Student: The target is a glyoxalase from Alphaproteobacteria: MQFDHIGVVVKTLRRGRDLLGPPLRIRAWTREWEDPVNKVHVQFGHDASGVCYELIAPLGEESPVALALKQKSRILNHVAYLVEDLAAERERLRDAHCLPIAEPNPAVAYGGRPIQFFMSPLSLIIELIEAPGHKHQILPEG

The starting design is a 79-residue minibinder: MTLEEAVEKLRKGELSLEETVDAVKENREELELSDEELAEFLKEAEEARGQGSFATMFVRAFFARLYFSLKEKEEEEKR

Here is the predicted structure of the unmutated complex.
């Protein structure tokens, strides 16, 4: 497994950049990705240490976010890892008592490769991405 | 369906949104859900319908967390 990103659920990508970029010193971002299958917008940036963060916003932007803000346990912030064999790693996570919370779905940001989300017993959400060697393309600032 | 049946379907990736909602409603006493917690869950499930896999994933995540919370209590009671 190779670490890919920390996912952060935000109301909009712009709000996510404005609120996450300054504290983590993230100064440049990928293009914005629109993913109609998963009904989200996503965008990635690296902090100074090279740690990748993914901003995830609902597609359409008019989601009912007030309840989610009151109940932080409903925020789907997560850690994500690139894997070579999703089916094999899914079984390994199952043996470690993680439960899939979504079916495998193609993800636009990974060239249509499948992703899958799991709940761990500690309530940390883990994403597996069958896109070994994937690298995010950060756009120039200028 | 029973809680155990629902969790097994979830483990296999075969638990639909509606089955998740039914499992929570039918097992609310075992899950120790208050009226307020159930009402909030049902509101979230209604808001998730038709909103895509990201929104419905939130509903399954809520169910998975309830199950793990119950299992932790059962482990403590065995000590």
């Amino acid at each position: 497994m190779q670490f890919d990103h920390i996912g952060v659920v935000v109301k909009t990508l712009r709000r996510g950049r404005d609120l996450l970029g300054p504290p983590l010193r993230i100064r440049a971002w990928t293009r914005e990705w629109e993913d109609p299958v998963n009904k989200v917008h996503v965008q990635f940036g690296h902090d100074a240490s090279g740690v990748c963060y993914e901003l995830i916003a609902p597609l359409g932007e008019e989601s009912p976010v007030a309840l989610a803000l009151k109940q932080k346990s409903r925020i789907l912030n997560h850690v994500a890892y690139l894997v070579e064999d999703l089916a094999a790693e899914r079984e390994r996570l199952r043996d470690a008592h993680c439960l899939p919370i979504a079916e495998p779905n193609p993800a636009v940001a990974y060239g249509g490769r499948p992703i899958q989300f799991f709940m761990s017993p500690l309530s940390l959400i883990i994403e597996l991405i069958e896109a070994p060697g994937h690298k995010h393309q950060i756009l120039p600032e200028g | 369906m029973t809680l155990e049946e629902a969790v097994e379907k979830l483990r296999k990736g075969e638990l639909s949104l509606e089955e998740t909602v039914d499992a929570v409603k039918e097992n609310r006493e075992e899950l120790e859900l208050s009226d307020e917690e159930l009402a909030e869950f049902l509101k979230e499930a209604e808001e998730a319908r038709g909103q895509g896999s990201f929104a419905t994933m939130f509903v399954r995540a809520f169910f998975a967390r309830l199950y793990f919370s119950l299992k932790e209590k059962e482990e403590e009671e065995k000590r």

How does it sit?

Tutor: All structures and binding effects here are predicted; none are measured. The binder's fourth helix lays F54, M57, A61, A64 and F68 along a hydrophobic target surface including V40, L76, I101, F117, M119 and L99. Its first helix also covers target L99, while E40 and E44 in its third form salt bridges with target R74.

Student: What would you expect E44D with A64P to do to binding?

Tutor: Weaken it, the model predicts. No reliable pose emerges. Aspartate shortens the reach toward target R74, and proline may distort the fourth helix where alanine meets target M119. Either could be responsible.

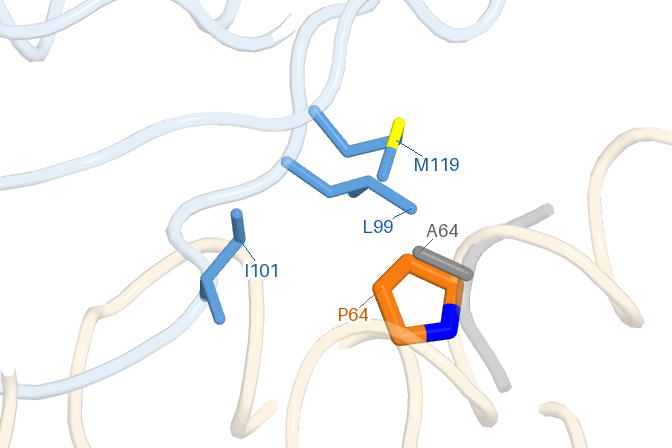
A64P near target L99, I101 and M119, with the old side chain gray, the new orange and target residues blue. The close-ups each come from a single predicted structure, whose polar contacts are dashed; a bond that most other predictions lack is treated as absent in the text.

Student: Claim: the F58Y, F68I mutant is predicted to bind better than the running best. Agree?

Tutor: Disagree; predicted binding is far worse, and its placement is uncertain. Tyrosine adds a hydroxyl where F58 meets target R74 and L76. Isoleucine may be unable to replace the broad F68 ring against target L99, M119, S120 and P121.

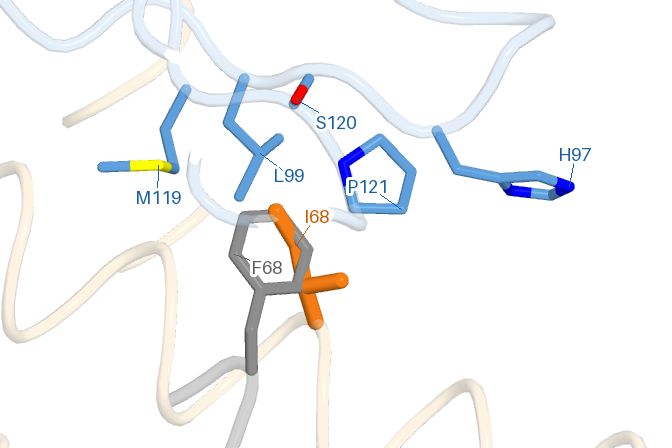
F68I near target L99, M119 and P121.

Student: Is G52Q with F68A a downgrade?

Tutor: Yes, a large predicted downgrade, without a dependable pose. Alanine probably leaves the F68 patch uncovered, though replacing the flexible loop glycine beside target K39 could also hurt.

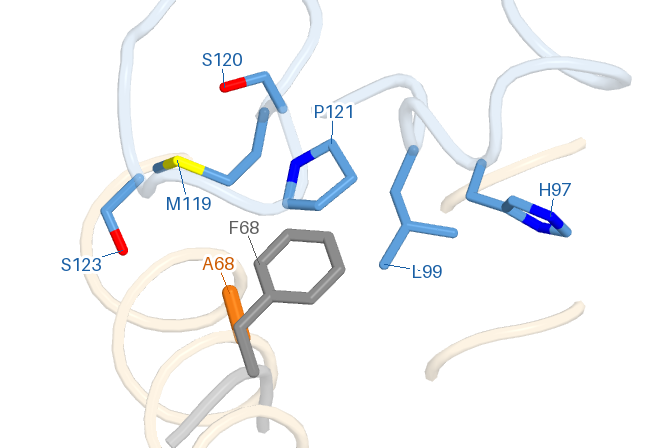
F68A near target L99, M119 and P121.

Student: Would E44L with S53P be a gain or a loss?

Tutor: A large predicted gain, making this the running best. Surprisingly, it gives up a salt bridge to target R74 and a hydrogen bond to target N38. L44 only grazes target Q71, and P53 has no stable partner. However, binder F58 gains target L67, Q71 and S73, suggesting the binder settles differently. Proline is generally tolerated at a helix's start, as here, but neither substitution can be credited alone.

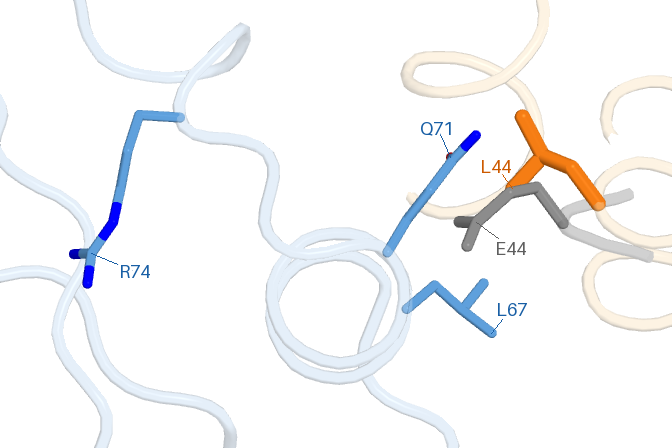
E44L near target L67, Q71 and R74.

Student: Is weaker binding expected with A61R and F62Y?

Tutor: Yes, predicted binding is much weaker, and the model cannot place the mutant confidently. Both original residues lightly touch target I75, and A61 also borders target I101, M119 and I125. A long, charged arginine plausibly fits badly in that greasy space, though the tyrosine may contribute.

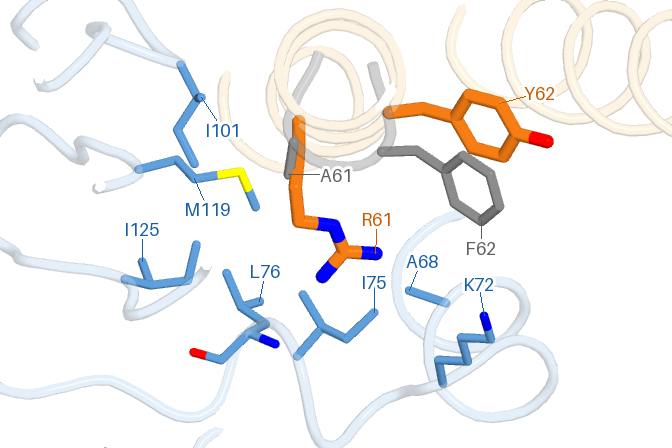
A61R and F62Y near target I75, I101, M119 and I125.

Student: What should K12R with F58S do to binding?

Tutor: It is expected to weaken it greatly; no trustworthy pose appears. K12 has no lasting target contact, whereas F58 lies against target L67, A68, Q71, S73, I75 and L76. Losing that hydrophobic bulk is the likelier cause.

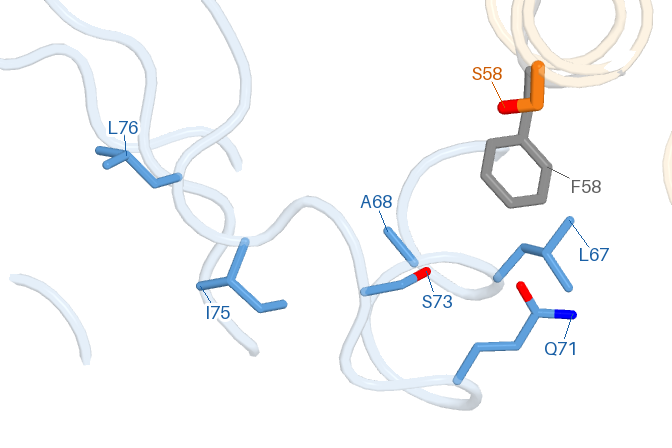
F58S near target L67, A68, I75 and L76.

Student: Claim: E47G with F58L improves on the running best.

Tutor: Agree, it is predicted to bind better, and both substitutions carry forward. L58 nestles against target P64, A68 and L76, while G47 just brushes target P64. Binder L44 now reaches target L67 and A68, and binder Q51 moves from target E62 to P64. The smaller side chains may let the binder approach this target helix more closely.

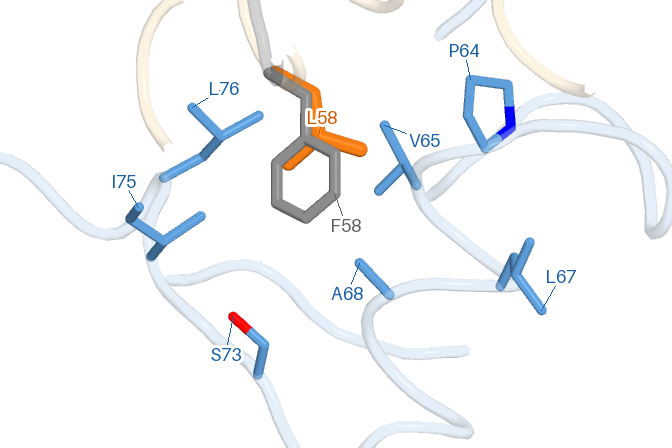
F58L near target P64, A68 and L76.

Student: Should A48M with R65L count as a downgrade?

Tutor: Yes, a large one in the predictions. M48, in the third helix, adds target L67 to alanine's contact with P64, and L65, in the fourth, keeps arginine's partners, target I75 and S123. But binder L44 loses target L67 and A68, and binder Q51 loses P64. Methionine may wedge the helices apart.

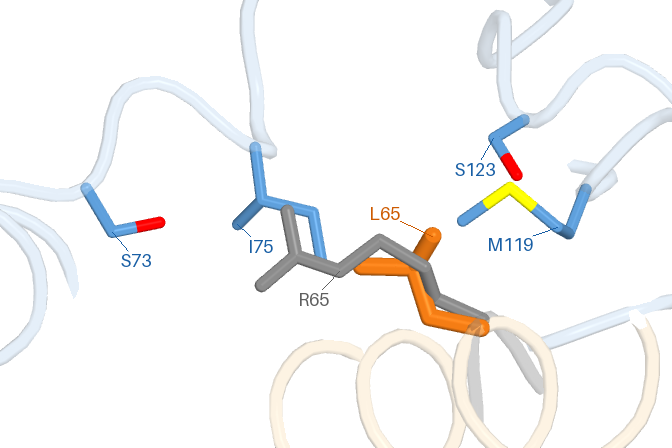
R65L near target I75 and S123.

Student: Q51L with Y67H: gain or loss?

Tutor: A predicted loss. In the loop, L51 trades target P64 for E62, a charged partner poorly suited to leucine. Binder residue 67 only skims target L99 either way. Binder L44, P53 and M57 each lose a contact, suggesting a looser fit.

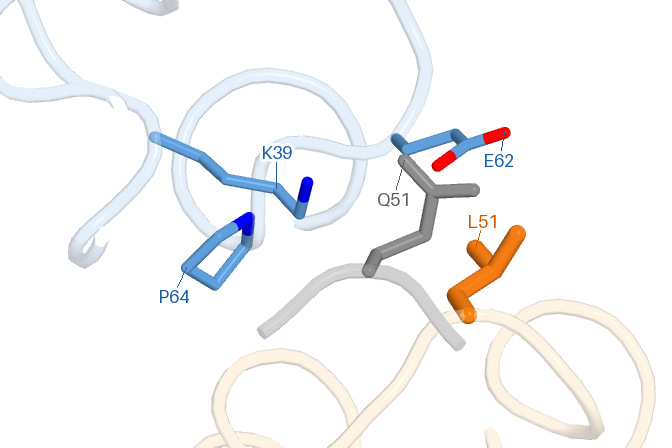
Q51L near target K39, E62 and P64.

Student: Would you expect L44N with A48L to bind less well?

Tutor: Yes, weaker binding is predicted. N44 hydrogen-bonds to target Q71 but gives up leucine's packing against target L67 and A68. L48 reaches L67, yet binder F54 and M57 both lose target L76. As with methionine, extra bulk at 48 may displace its neighbours.

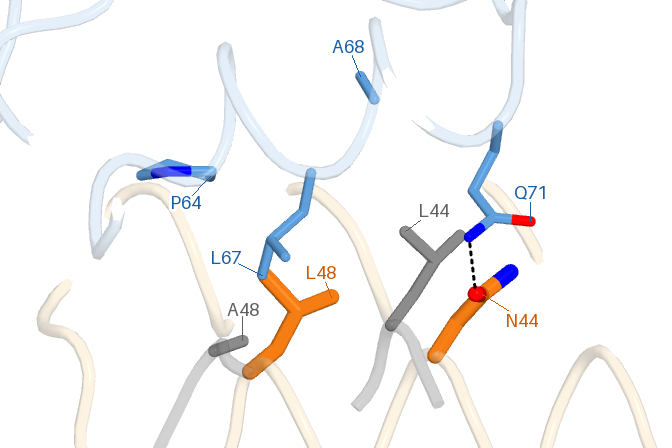
L44N and A48L near target P64, L67, A68 and Q71.

Student: What do you expect from F54W with R65Q?

Tutor: Predicted binding is weaker. F54 fills a pocket of target N38, V40, I56, V65, L76 and F117; tryptophan keeps all but V65. Q65 retains target I75 but loses S123. Binder Q51 gains a backbone hydrogen bond to target K39, but binder L44 comes away from the target helix, perhaps because the larger ring shifts the binder.

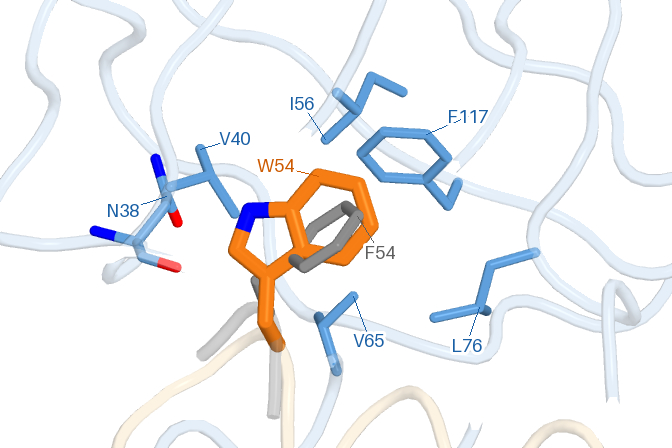
F54W near target V40, I56, V65, L76 and F117.

Student: Claim: the L58I, F68R mutant is the better predicted binder.

Tutor: Disagree; it is predicted to be far worse, with no convincing pose. Isoleucine branches near the backbone and may fit target P64, A68 and L76 less comfortably. Arginine brings charge to the largely nonpolar patch under binder F68.

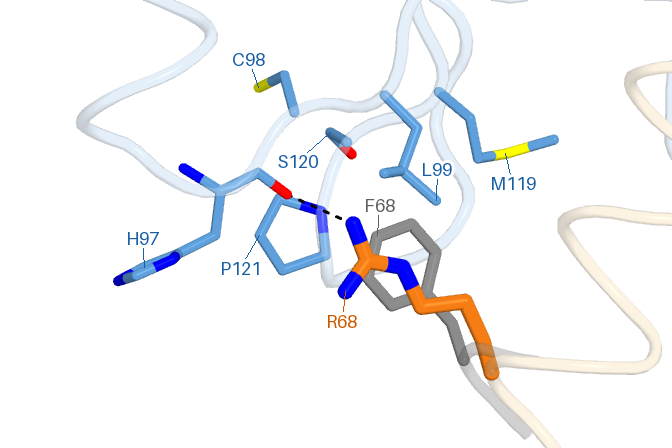
F68R near target L99, M119 and P121.

Student: Is P53S with A61E a step down?

Tutor: Yes, a big predicted step down, leaving the pose unresolved. P53 now rests on target V37 and N105, packing that serine may lose. Glutamate, like arginine earlier, probably puts unwelcome size and charge beside target I75.

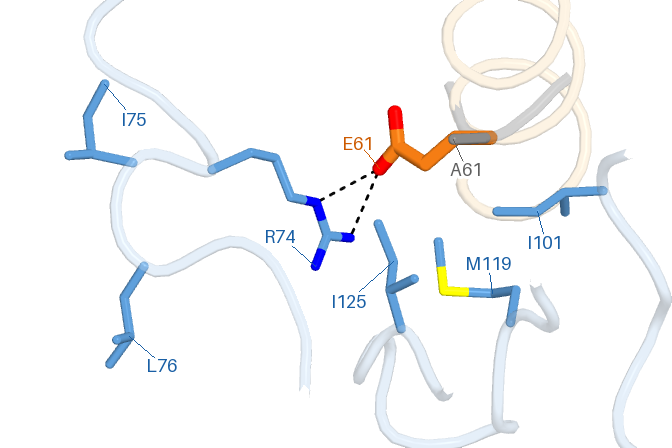
A61E near target I75, I101, M119 and I125.

Student: Would F54Y with A61N be a gain or a loss?

Tutor: A large predicted loss, with no credible placement. Tyrosine brings a hydroxyl to the mostly hydrophobic F54 pocket, and asparagine brings an amide beside target I75. Either may be costly to bury.

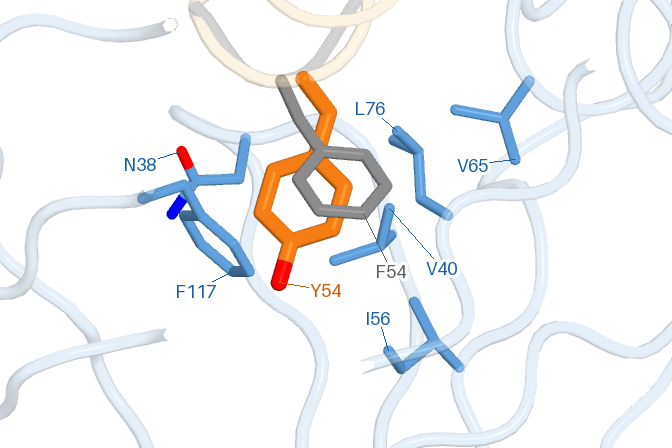
F54Y near target V40, I56, L76 and F117.

Student: Is weaker binding predicted for L10A with M57F?

Tutor: Yes, computed binding is much weaker. A10 loses leucine's hold on target L99 and merely brushes P100. F57 keeps methionine's partners, target L76, I101, A102 and F117, but binder L44 and Q51 lose contacts. A rigid ring may fit less well than flexible methionine, though the two effects cannot be separated.

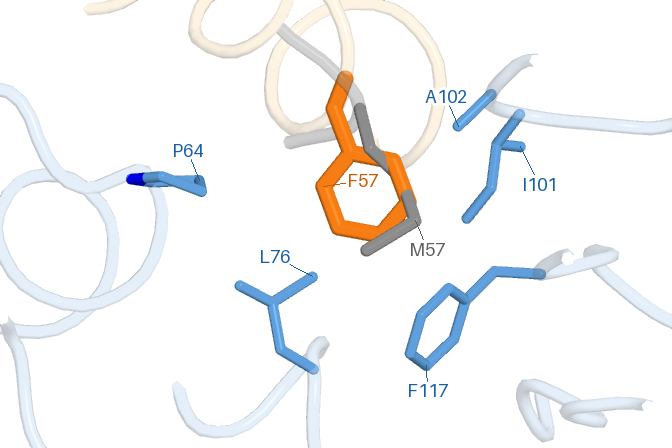
M57F near target L76, I101, A102 and F117.

Student: What would F54Y with R60E do to binding?

Tutor: It is predicted to weaken it greatly. Y54 keeps target N38 and F117 and picks up P64, but loses V40, I56, V65 and L76, as though the hydroxyl keeps it out of the pocket. E60 still touches target I101, as arginine does, so the contacts leave the charge reversal's role unclear.

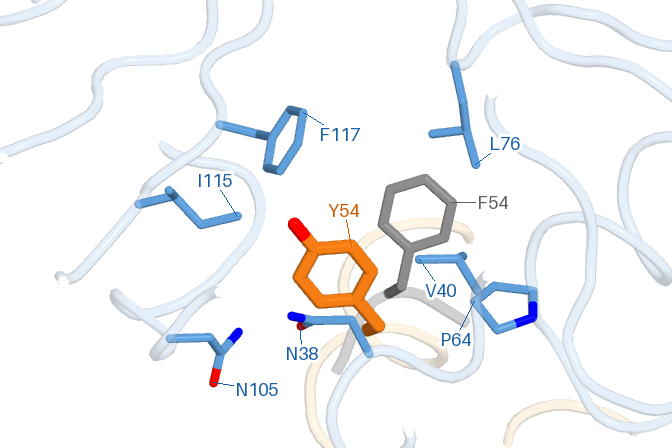
F54Y near target N38, V40, P64, L76 and F117.

Student: Which design comes out best overall?

Tutor: The one carrying E44L, E47G, S53P and F58L, predicted to bind far better than the start, with a confidently modelled interface: MTLEEAVEKLRKGELSLEETVDAVKENREELELSDEELAEFLKLAEGARGQGPFATMLVRAFFARLYFSLKEKEEEEKR

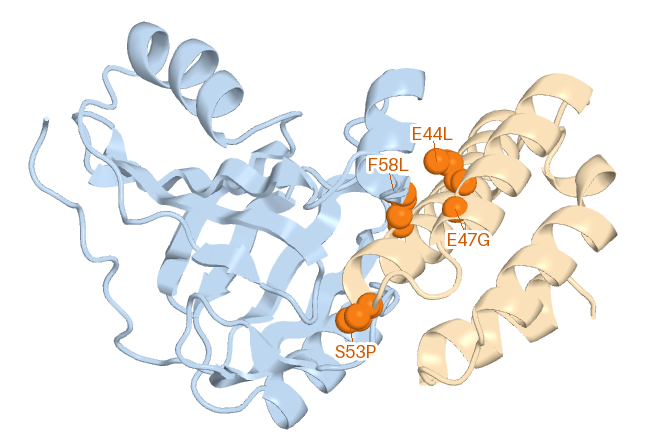
The final complex, target pale blue and binder pale orange, with side chains that differ from the start as orange spheres.

Student: So what does this target want?

Tutor: The predictions favor well-fitted hydrophobic side chains along the binder's fourth helix: phenylalanine at 54 in the target's V40, I56 and F117 pocket, methionine at 57 and leucine at 58 around target L76, and phenylalanine at 68 over target L99 and M119. Binder L10 also covers L99, and binder P53 rests on target V37.

Against the target helix bearing P64, L67 and A68, they favor leucine at binder position 44, small residues at 47 and 48, and glutamine at 51. Alanine suits 61 and 64, and arginine 65.

They argue against polar or charged groups at 61, a hydroxyl or larger ring at 54, extra bulk at 48, replacing F68, and proline inside the fourth helix. Since every mutant carries two substitutions, these preferences remain inferences.